# Shaping a minibinder against a cyclic nucleotide-binding domain

A phenylalanine near the N terminus offered its aromatic ring from a helix at one side of the binding site, which continued across strands to a charged loop. The target was a cyclic nucleotide-binding domain-containing protein from a Deltaproteobacteria bacterium, and its partner was an 84-residue minibinder. All structures and binding effects here, however plausible, were computed rather than measured.

Target sequence: MNRPDPFESYRAELSRSVMDSLSGIPIFAALSDEELSEVAGFMNMVDVMQGDVVFLEGERGDYVCFVAEGLLEVSKKAGDSDRRAVITTLSPGHSIGEMALIDEAPRSATVVALADTRMVALTRQAFEGLIKKDPMIGIKLMKGISRLLSSNLRKTSSQLAETMLPVC

Starting binder: MPRRVSVTPREFARYIREMERAEERLEAAEDEDERVAVFEEFFDFAEARGVKENAVTFYDQAAELYLSDEIAEAFEEFIAEALR

The two are predicted to dock like this:
Amino acid sequence: MNRPDPFESYRAELSRSVMDSLSGIPIFAALSDEELSEVAGFMNMVDVMQGDVVFLEGERGDYVCFVAEGLLEVSKKAGDSDRRAVITTLSPGHSIGEMALIDEAPRSATVVALADTRMVALTRQAFEGLIKKDPMIGIKLMKGISRLLSSNLRKTSSQLAETMLPVC
Amino acid sequence: MPRRVSVTPREFARYIREMERAEERLEAAEDEDERVAVFEEFFDFAEARGVKENAVTFYDQAAELYLSDEIAEAFEEFIAEALR
């Protein structure tokens, strides 16, 4: 860089514990520590208190969340009833909503905090800006997202096969 | 050392809407003076809510698309001094 960065002191760092949580996320697996730090500069911290909603099924999906501390519950409406089915929980190192980086589909599930939770969020707009600024990091992130989606598809296919087969 | 300031999900949703509004204004702007004003107003929004560091994030993602290097350098110096 040929000039000083006057915003360097305002590009506040994430805490070590948050950065440690991010480094274990599969989407970031191909990034060096320096590259991950650069990506973190495009993220926002989001805190949600126990019992509060992160987002509701059907809302616009425009960011991905990465859990740094705490615990989230993922649920969906069961059929046409008001009952809710818990799909899974998310702990530090897990992500939710990565499809928002790829398309504009509505949220497919409701996410609520089971404990006070700290997340780091990446918007689609920030992701696009990061790709333009550093395309090599962009390629690595797209490969990580593809690997995650491939893994989720294999898991869903296996679960479907199990439910279609008789249980002994 | 300053740390990244956090927001609630509701505040973050508002931040996203304000970013989108800012981007729409940047696209519609006829000159760089208007584009600088958009960034200034977004920094004011963020400072009023105590999340000025998050506005640097938006600047980093958008400035290269809408500001010449010369104007960006002048704006960065102005804003950095205002944030002291």

Each variant was built on, and compared with, the best design so far, called the template.

## 1. I16L/E76W

Carrying I16L/E76W, the binder was predicted to bind worse than the starting template. Tryptophan still lay against target P6 and F7 but could not keep glutamate's salt bridge to target R3. In helix 1, leucine retained target Y63 and T123 but lost D62. Either loss could have mattered.

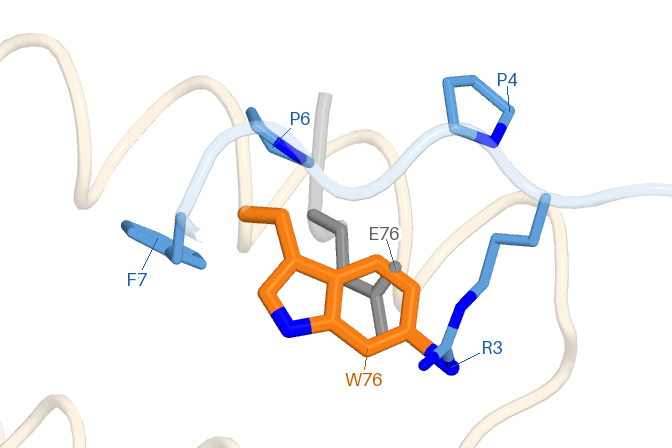
E76W beside target R3, P6 and F7, with the old side chain gray, the new orange and target residues blue. Each close-up shows one of several predicted models, with close polar atoms joined by dashes; the discussion ignores those that don't recur across predictions.

## 2. E20A

Versus the template, E20A was modelled as a far weaker binder. The helix 1 glutamate had formed a salt bridge with target R60, despite the nearby negative charge of D62. Alanine yielded no reliable pose, suggesting that this ion pair helped anchor the binder.

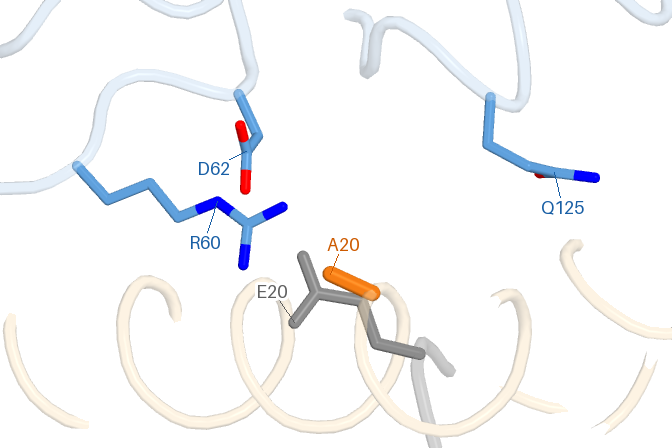
E20A with target R60, D62 and Q125.

## 3. E40R/E53Q

With E40R/E53Q, predicted binding improved, and the variant became the template. In helix 3, E53 had rested on target Y10. Glutamine hydrogen-bonded to the backbone of target G41 and M43, touched L14 and made a backbone hydrogen bond to Y10. An amide can donate hydrogen bonds where a carboxylate cannot, a plausible advantage. Binder position 40 made no lasting contact, although its contribution was not separated.

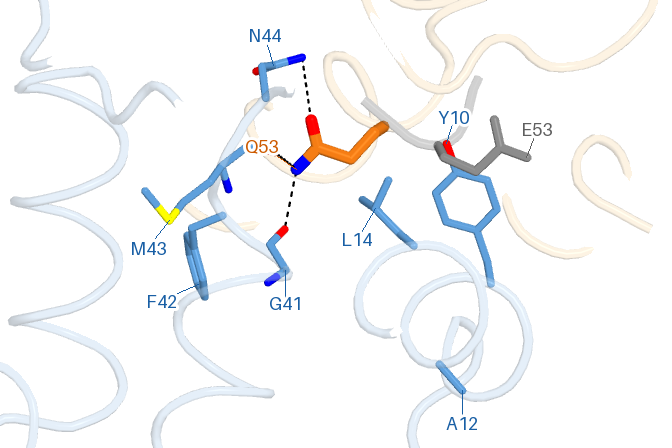
E53Q among target Y10, L14, G41 and M43.

## 4. V7I/E23I/V56L/L83K

Bearing V7I/E23I/V56L/L83K, the binder was expected to bind far worse. Binder V7 had paired backbones with target M45 and D47, E23 had grazed target Q125, and V56 and L83 had covered target F7 and Y10. Added bulk or charge near those rings may have hurt, but no dependable pose emerged to locate the cause.

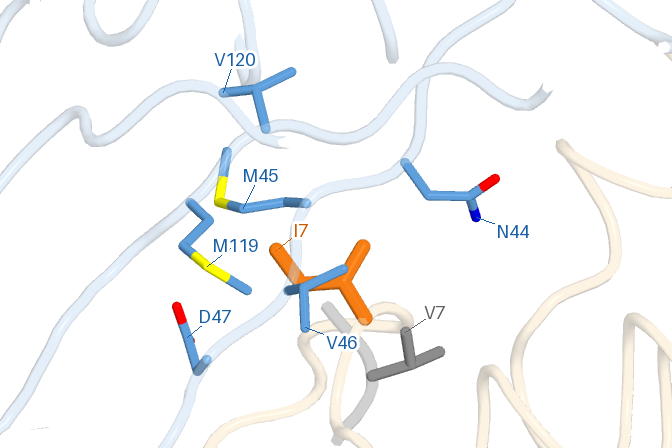
V7I, laid onto the earlier pose, beside target M45, V46 and D47.

## 5. F12Y

Against the template, F12Y was the weaker binder in prediction. Both rings nestled among target N44, V46, Y63, A121 and T123, and tyrosine added a hydrogen bond to N44. That bond perhaps failed to repay the cost of stripping water from the hydroxyl. Binder R3 also lost its contacts with target Y10 and E13.

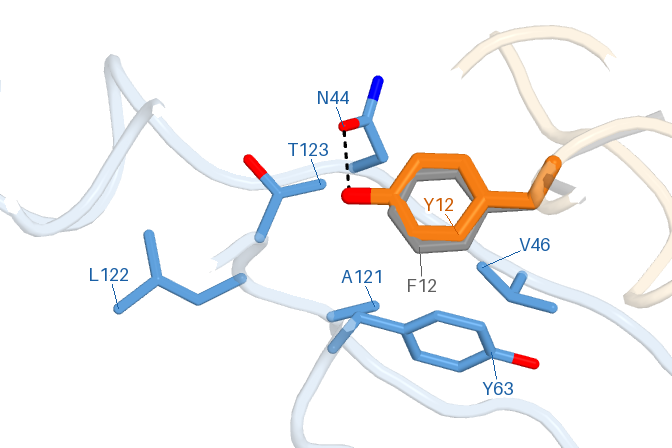
F12Y among target N44, V46, Y63, A121 and T123.

## 6. F12Y/E18R

As for F12Y/E18R, computed binding declined. Tyrosine again bonded to target N44, while binder position 18 had no steady partner with either charge. The repeated result pointed to a preference for phenylalanine.

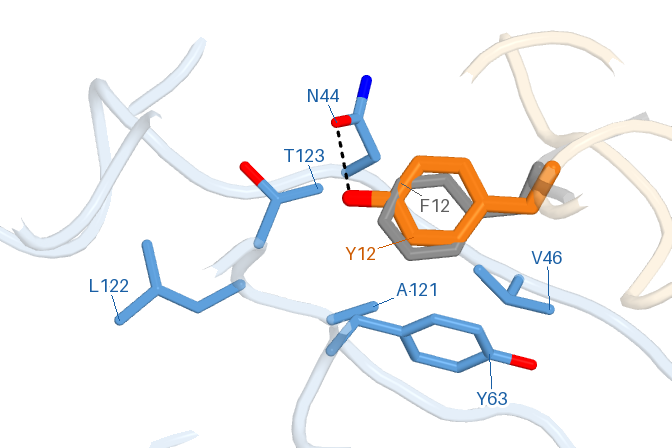
F12Y with target N44, V46 and Y63.

## 7. Q53V/L83A

Carrying Q53V/L83A, the binder was predicted to bind much worse. Valine kept target L14 but lost glutamine's bonds to the G41 and M43 backbone. Alanine reached target Y10 but no longer F7. Polar and nonpolar contacts disappeared together, so neither substitution could be singled out.

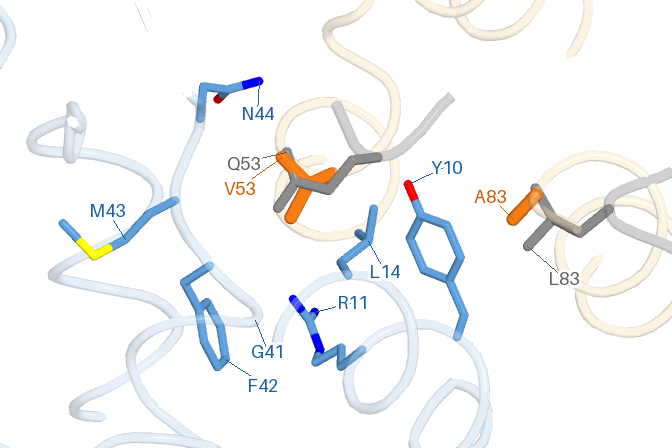
Q53V/L83A with target Y10, L14, G41 and M43.

## 8. N54L

Versus the template, N54L was modelled as the stronger binder and was carried forward. Asparagine had hydrogen-bonded to target N44, whereas leucine only brushed N44 and T123, so local contacts did not explain the gain. It may have arisen in helix 1, where binder P9, R10 and E20 gained polar contacts with target Y63, E59 and Q125, respectively.

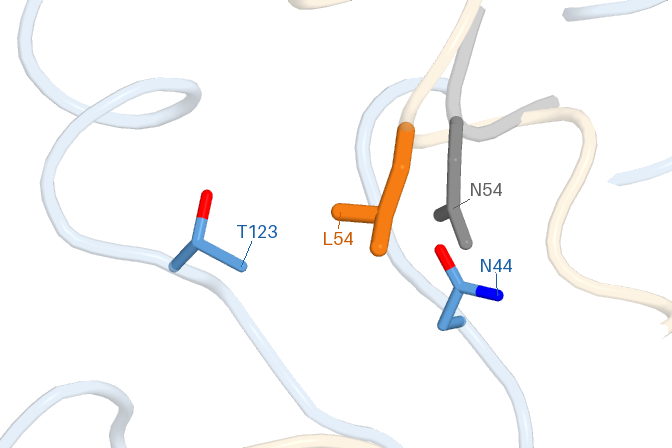
N54L near target N44 and T123.

## 9. R3P/V5E

With R3P/V5E, predicted binding stayed about level, and the template was retained. Neither binder loop position engaged the target steadily before or after, consistent with this indifference.

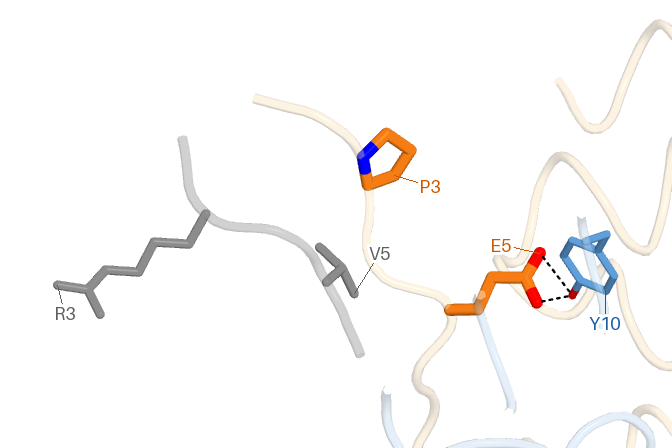
R3P/V5E near target Y10, with the old binder laid onto the new pose.

## 10. R10K/Y59F/E73Q/E76Q

Bearing R10K/Y59F/E73Q/E76Q, the binder was expected to bind worse. Lysine lost arginine's salt bridge to target E59, and Q76 exchanged the bridge to target R3 for a hydrogen bond to D5. Binder F59 still met target F7, while Q73 lost a glancing contact with target R3. Lost ion pairs were a plausible cause, though the pose also moved.

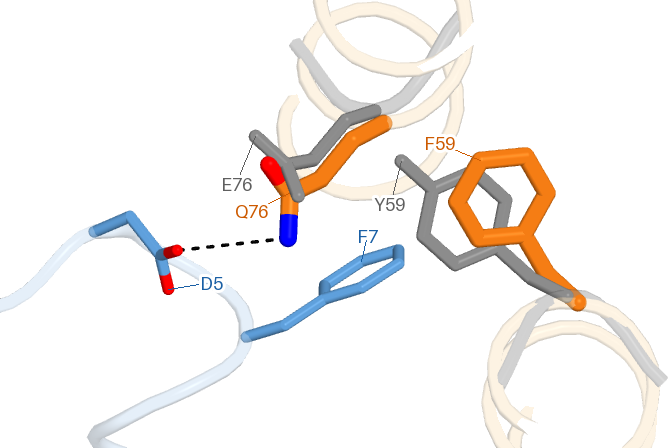
E76Q and Y59F near target D5 and F7, with the old binder laid onto the new pose.

## 11. E20K

Against the template, E20K was computed to be far weaker. Lysine paired with target D62 but surrendered glutamate's salt bridge to R60 and hydrogen bond to Q125, and the binder shifted. Pairing with the loop's aspartate apparently could not replace pairing with its arginine.

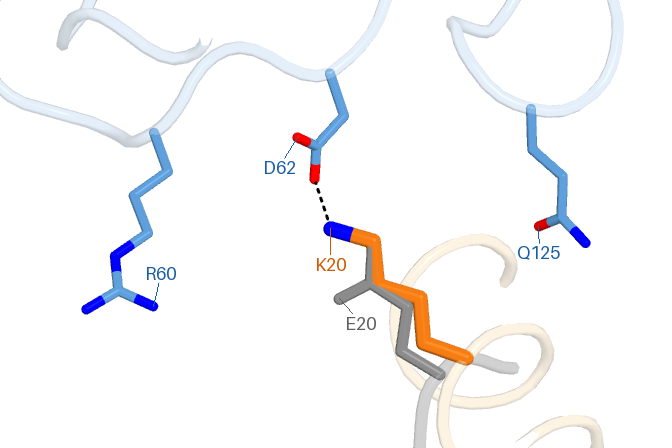
E20K with target R60, D62 and Q125.

## 12. V7L/R17F/E20Q/T57S

For V7L/R17F/E20Q/T57S, predicted binding fell sharply. In an altered pose, binder L7 still paired with the target strand, but F17 lost arginine's bridge to target D62, Q20 merely grazed target R60, and S57 left target Q125 and A126. The result fitted a need for binder E20 without isolating it.

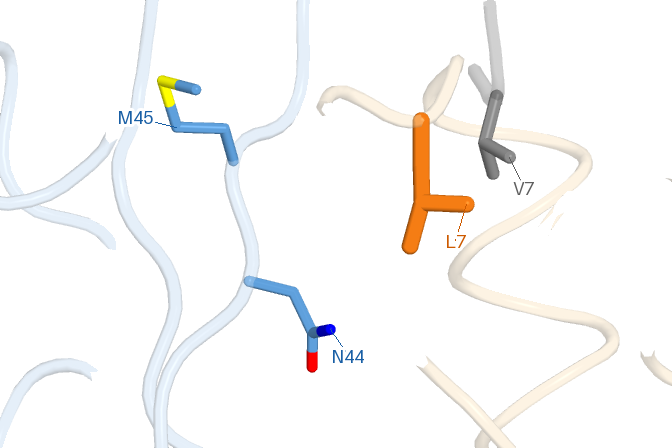
V7L beside target N44 and M45.

## 13. P2E/A13H/D60N/E64S

Carrying P2E/A13H/D60N/E64S, the binder was predicted to bind better and became the template. Where alanine had scarcely reached the target, histidine lay against Y63 and hydrogen-bonded to it and to the V54 backbone. Binder N60 traded aspartate's salt bridge with target R11 for hydrogen bonds to R11 and the G41 backbone. Binder positions 2 and 64 made little or no contact. The new bonds probably helped, but the pose shifted and no substitution was tested alone.

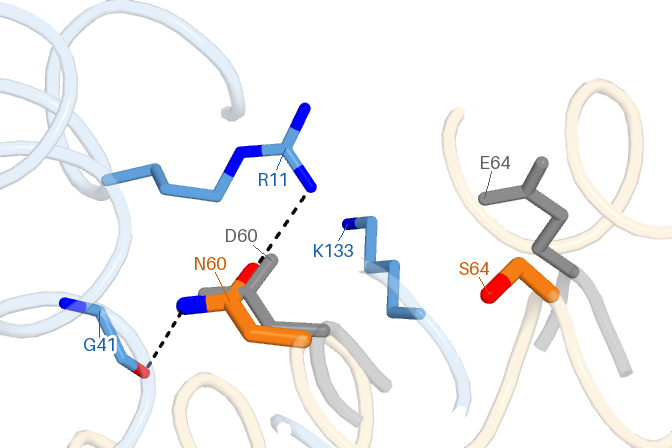
D60N/E64S with target R11, G41 and K133, the old binder laid onto the new pose.

## 14. V5L/V56E

Versus the template, V5L/V56E was modelled as much weaker. Binder V56 had fitted among target F7, Y10, R11 and L14, of which glutamate kept only F7. Leucine loosened the hold that V5 had on target L14 and M45. Charge in a largely nonpolar patch was a likely penalty, though both substitutions cost packing.

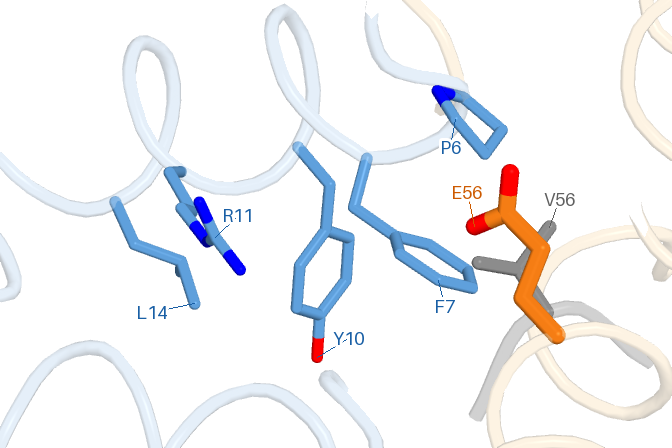
V56E among target F7, Y10, R11 and L14.

## 15. R17N/Q53N/L65M/A80G

With R17N/Q53N/L65M/A80G, computed binding worsened. Binder N53 and M65 preserved contacts with target L14 and K132, respectively, and N17 only skimmed target R60. Glycine loosened alanine's packing against target P6 and may have destabilized helix 4, but the contacts gave no clear explanation.

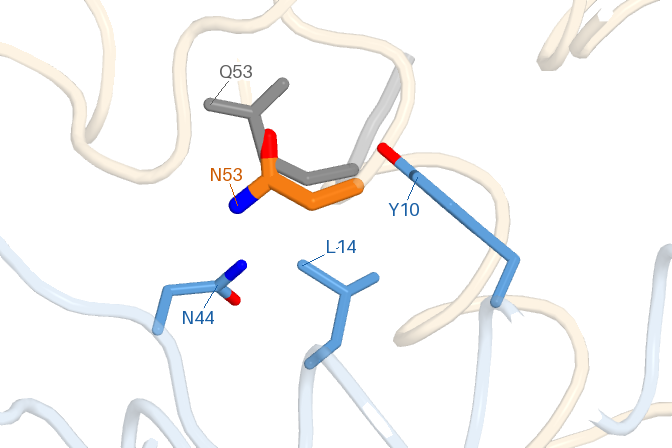
Q53N near target Y10, L14 and N44.

## 16. R3P/P9L

Bearing R3P/P9L, the binder was expected to bind much like the template, which was kept. Binder P3 replaced the salt bridge to target E13 with packing on E13 and L14. Binder L9 lost target V54 but gained a backbone bond with D47. Gains and losses may have balanced.

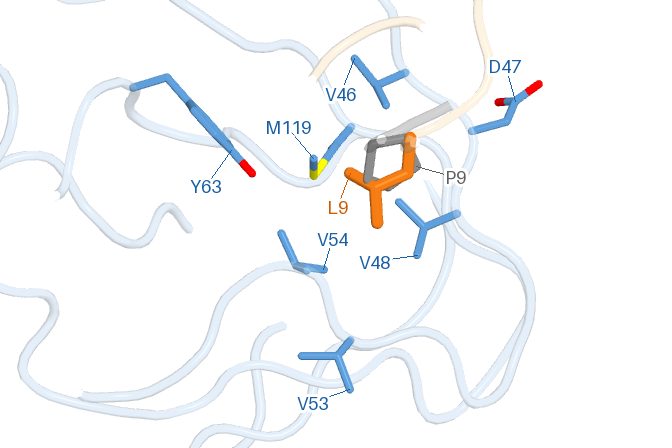
P9L beside target V46, D47, V48 and V54.

## 17. R4G/I16E/E23V/Y59F

Against the template, R4G/I16E/E23V/Y59F was predicted to be weaker. Binder E16 retained isoleucine's contacts but brought negative charge near target D62, a plausible penalty, and binder H13 lost its hydrogen bond to target Y63. Binder V23 and F59 kept their partners, while G4 gave up only faint contacts. No single cause was isolated.

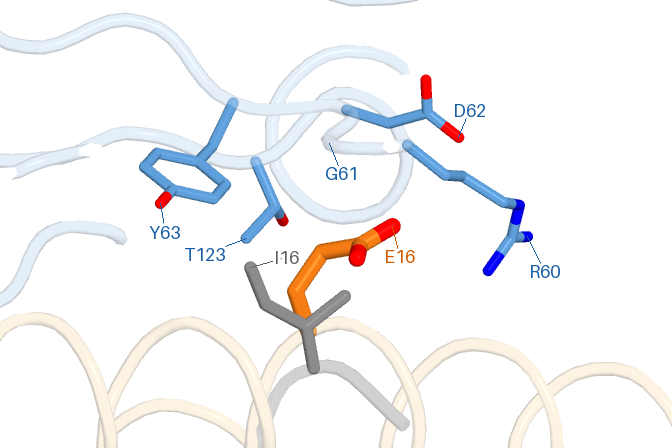
I16E near target D62, Y63 and T123.

## What the target favored

The best design was variant 13, carrying P2E/A13H/E40R/E53Q/N54L/D60N/E64S. It was predicted to bind far better than the start.

Final binder: MERRVSVTPREFHRYIREMERAEERLEAAEDEDERVAVFREFFDFAEARGVKQLAVTFYNQAASLYLSDEIAEAFEEFIAEALR

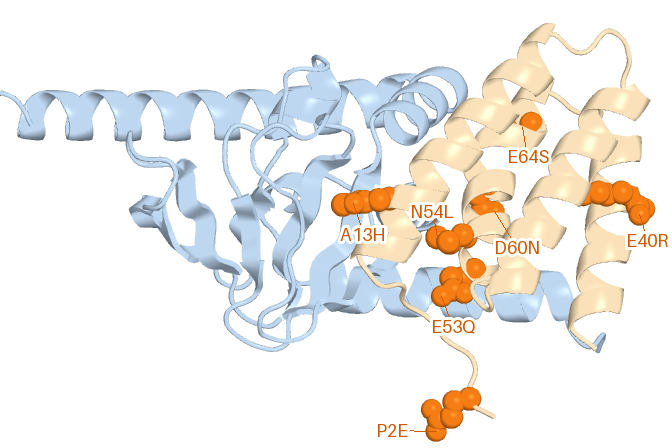
The final complex, with the target pale blue, the binder pale orange and side chains changed from the start as orange spheres.

The predictions favored a binder whose first helix set phenylalanine at 12 and isoleucine at 16 against target Y63 and T123, with glutamate at 20 facing target R60. Nearby, the backbone of binder V7 paired with the target strand at M45 and D47. Across the site, binder V56, Y59, I79, A80 and L83 provided hydrophobic cover for target P6, F7 and Y10.

Leucine was preferred to asparagine at binder position 54, the only gain traced to a single substitution. Hydrogen-bond donors at 13, 53 and 60 arrived in favorable combinations, although Q53 ended with only its packing against target L14. Binder position 3 appeared tolerant.

The predictions most clearly disfavored removing or reversing the charge at binder position 20 and adding a hydroxyl at 12. Combined substitutions also argued, less directly, against acidic side chains at 16 or 56 and against trimming the nonpolar ones at 80 and 83.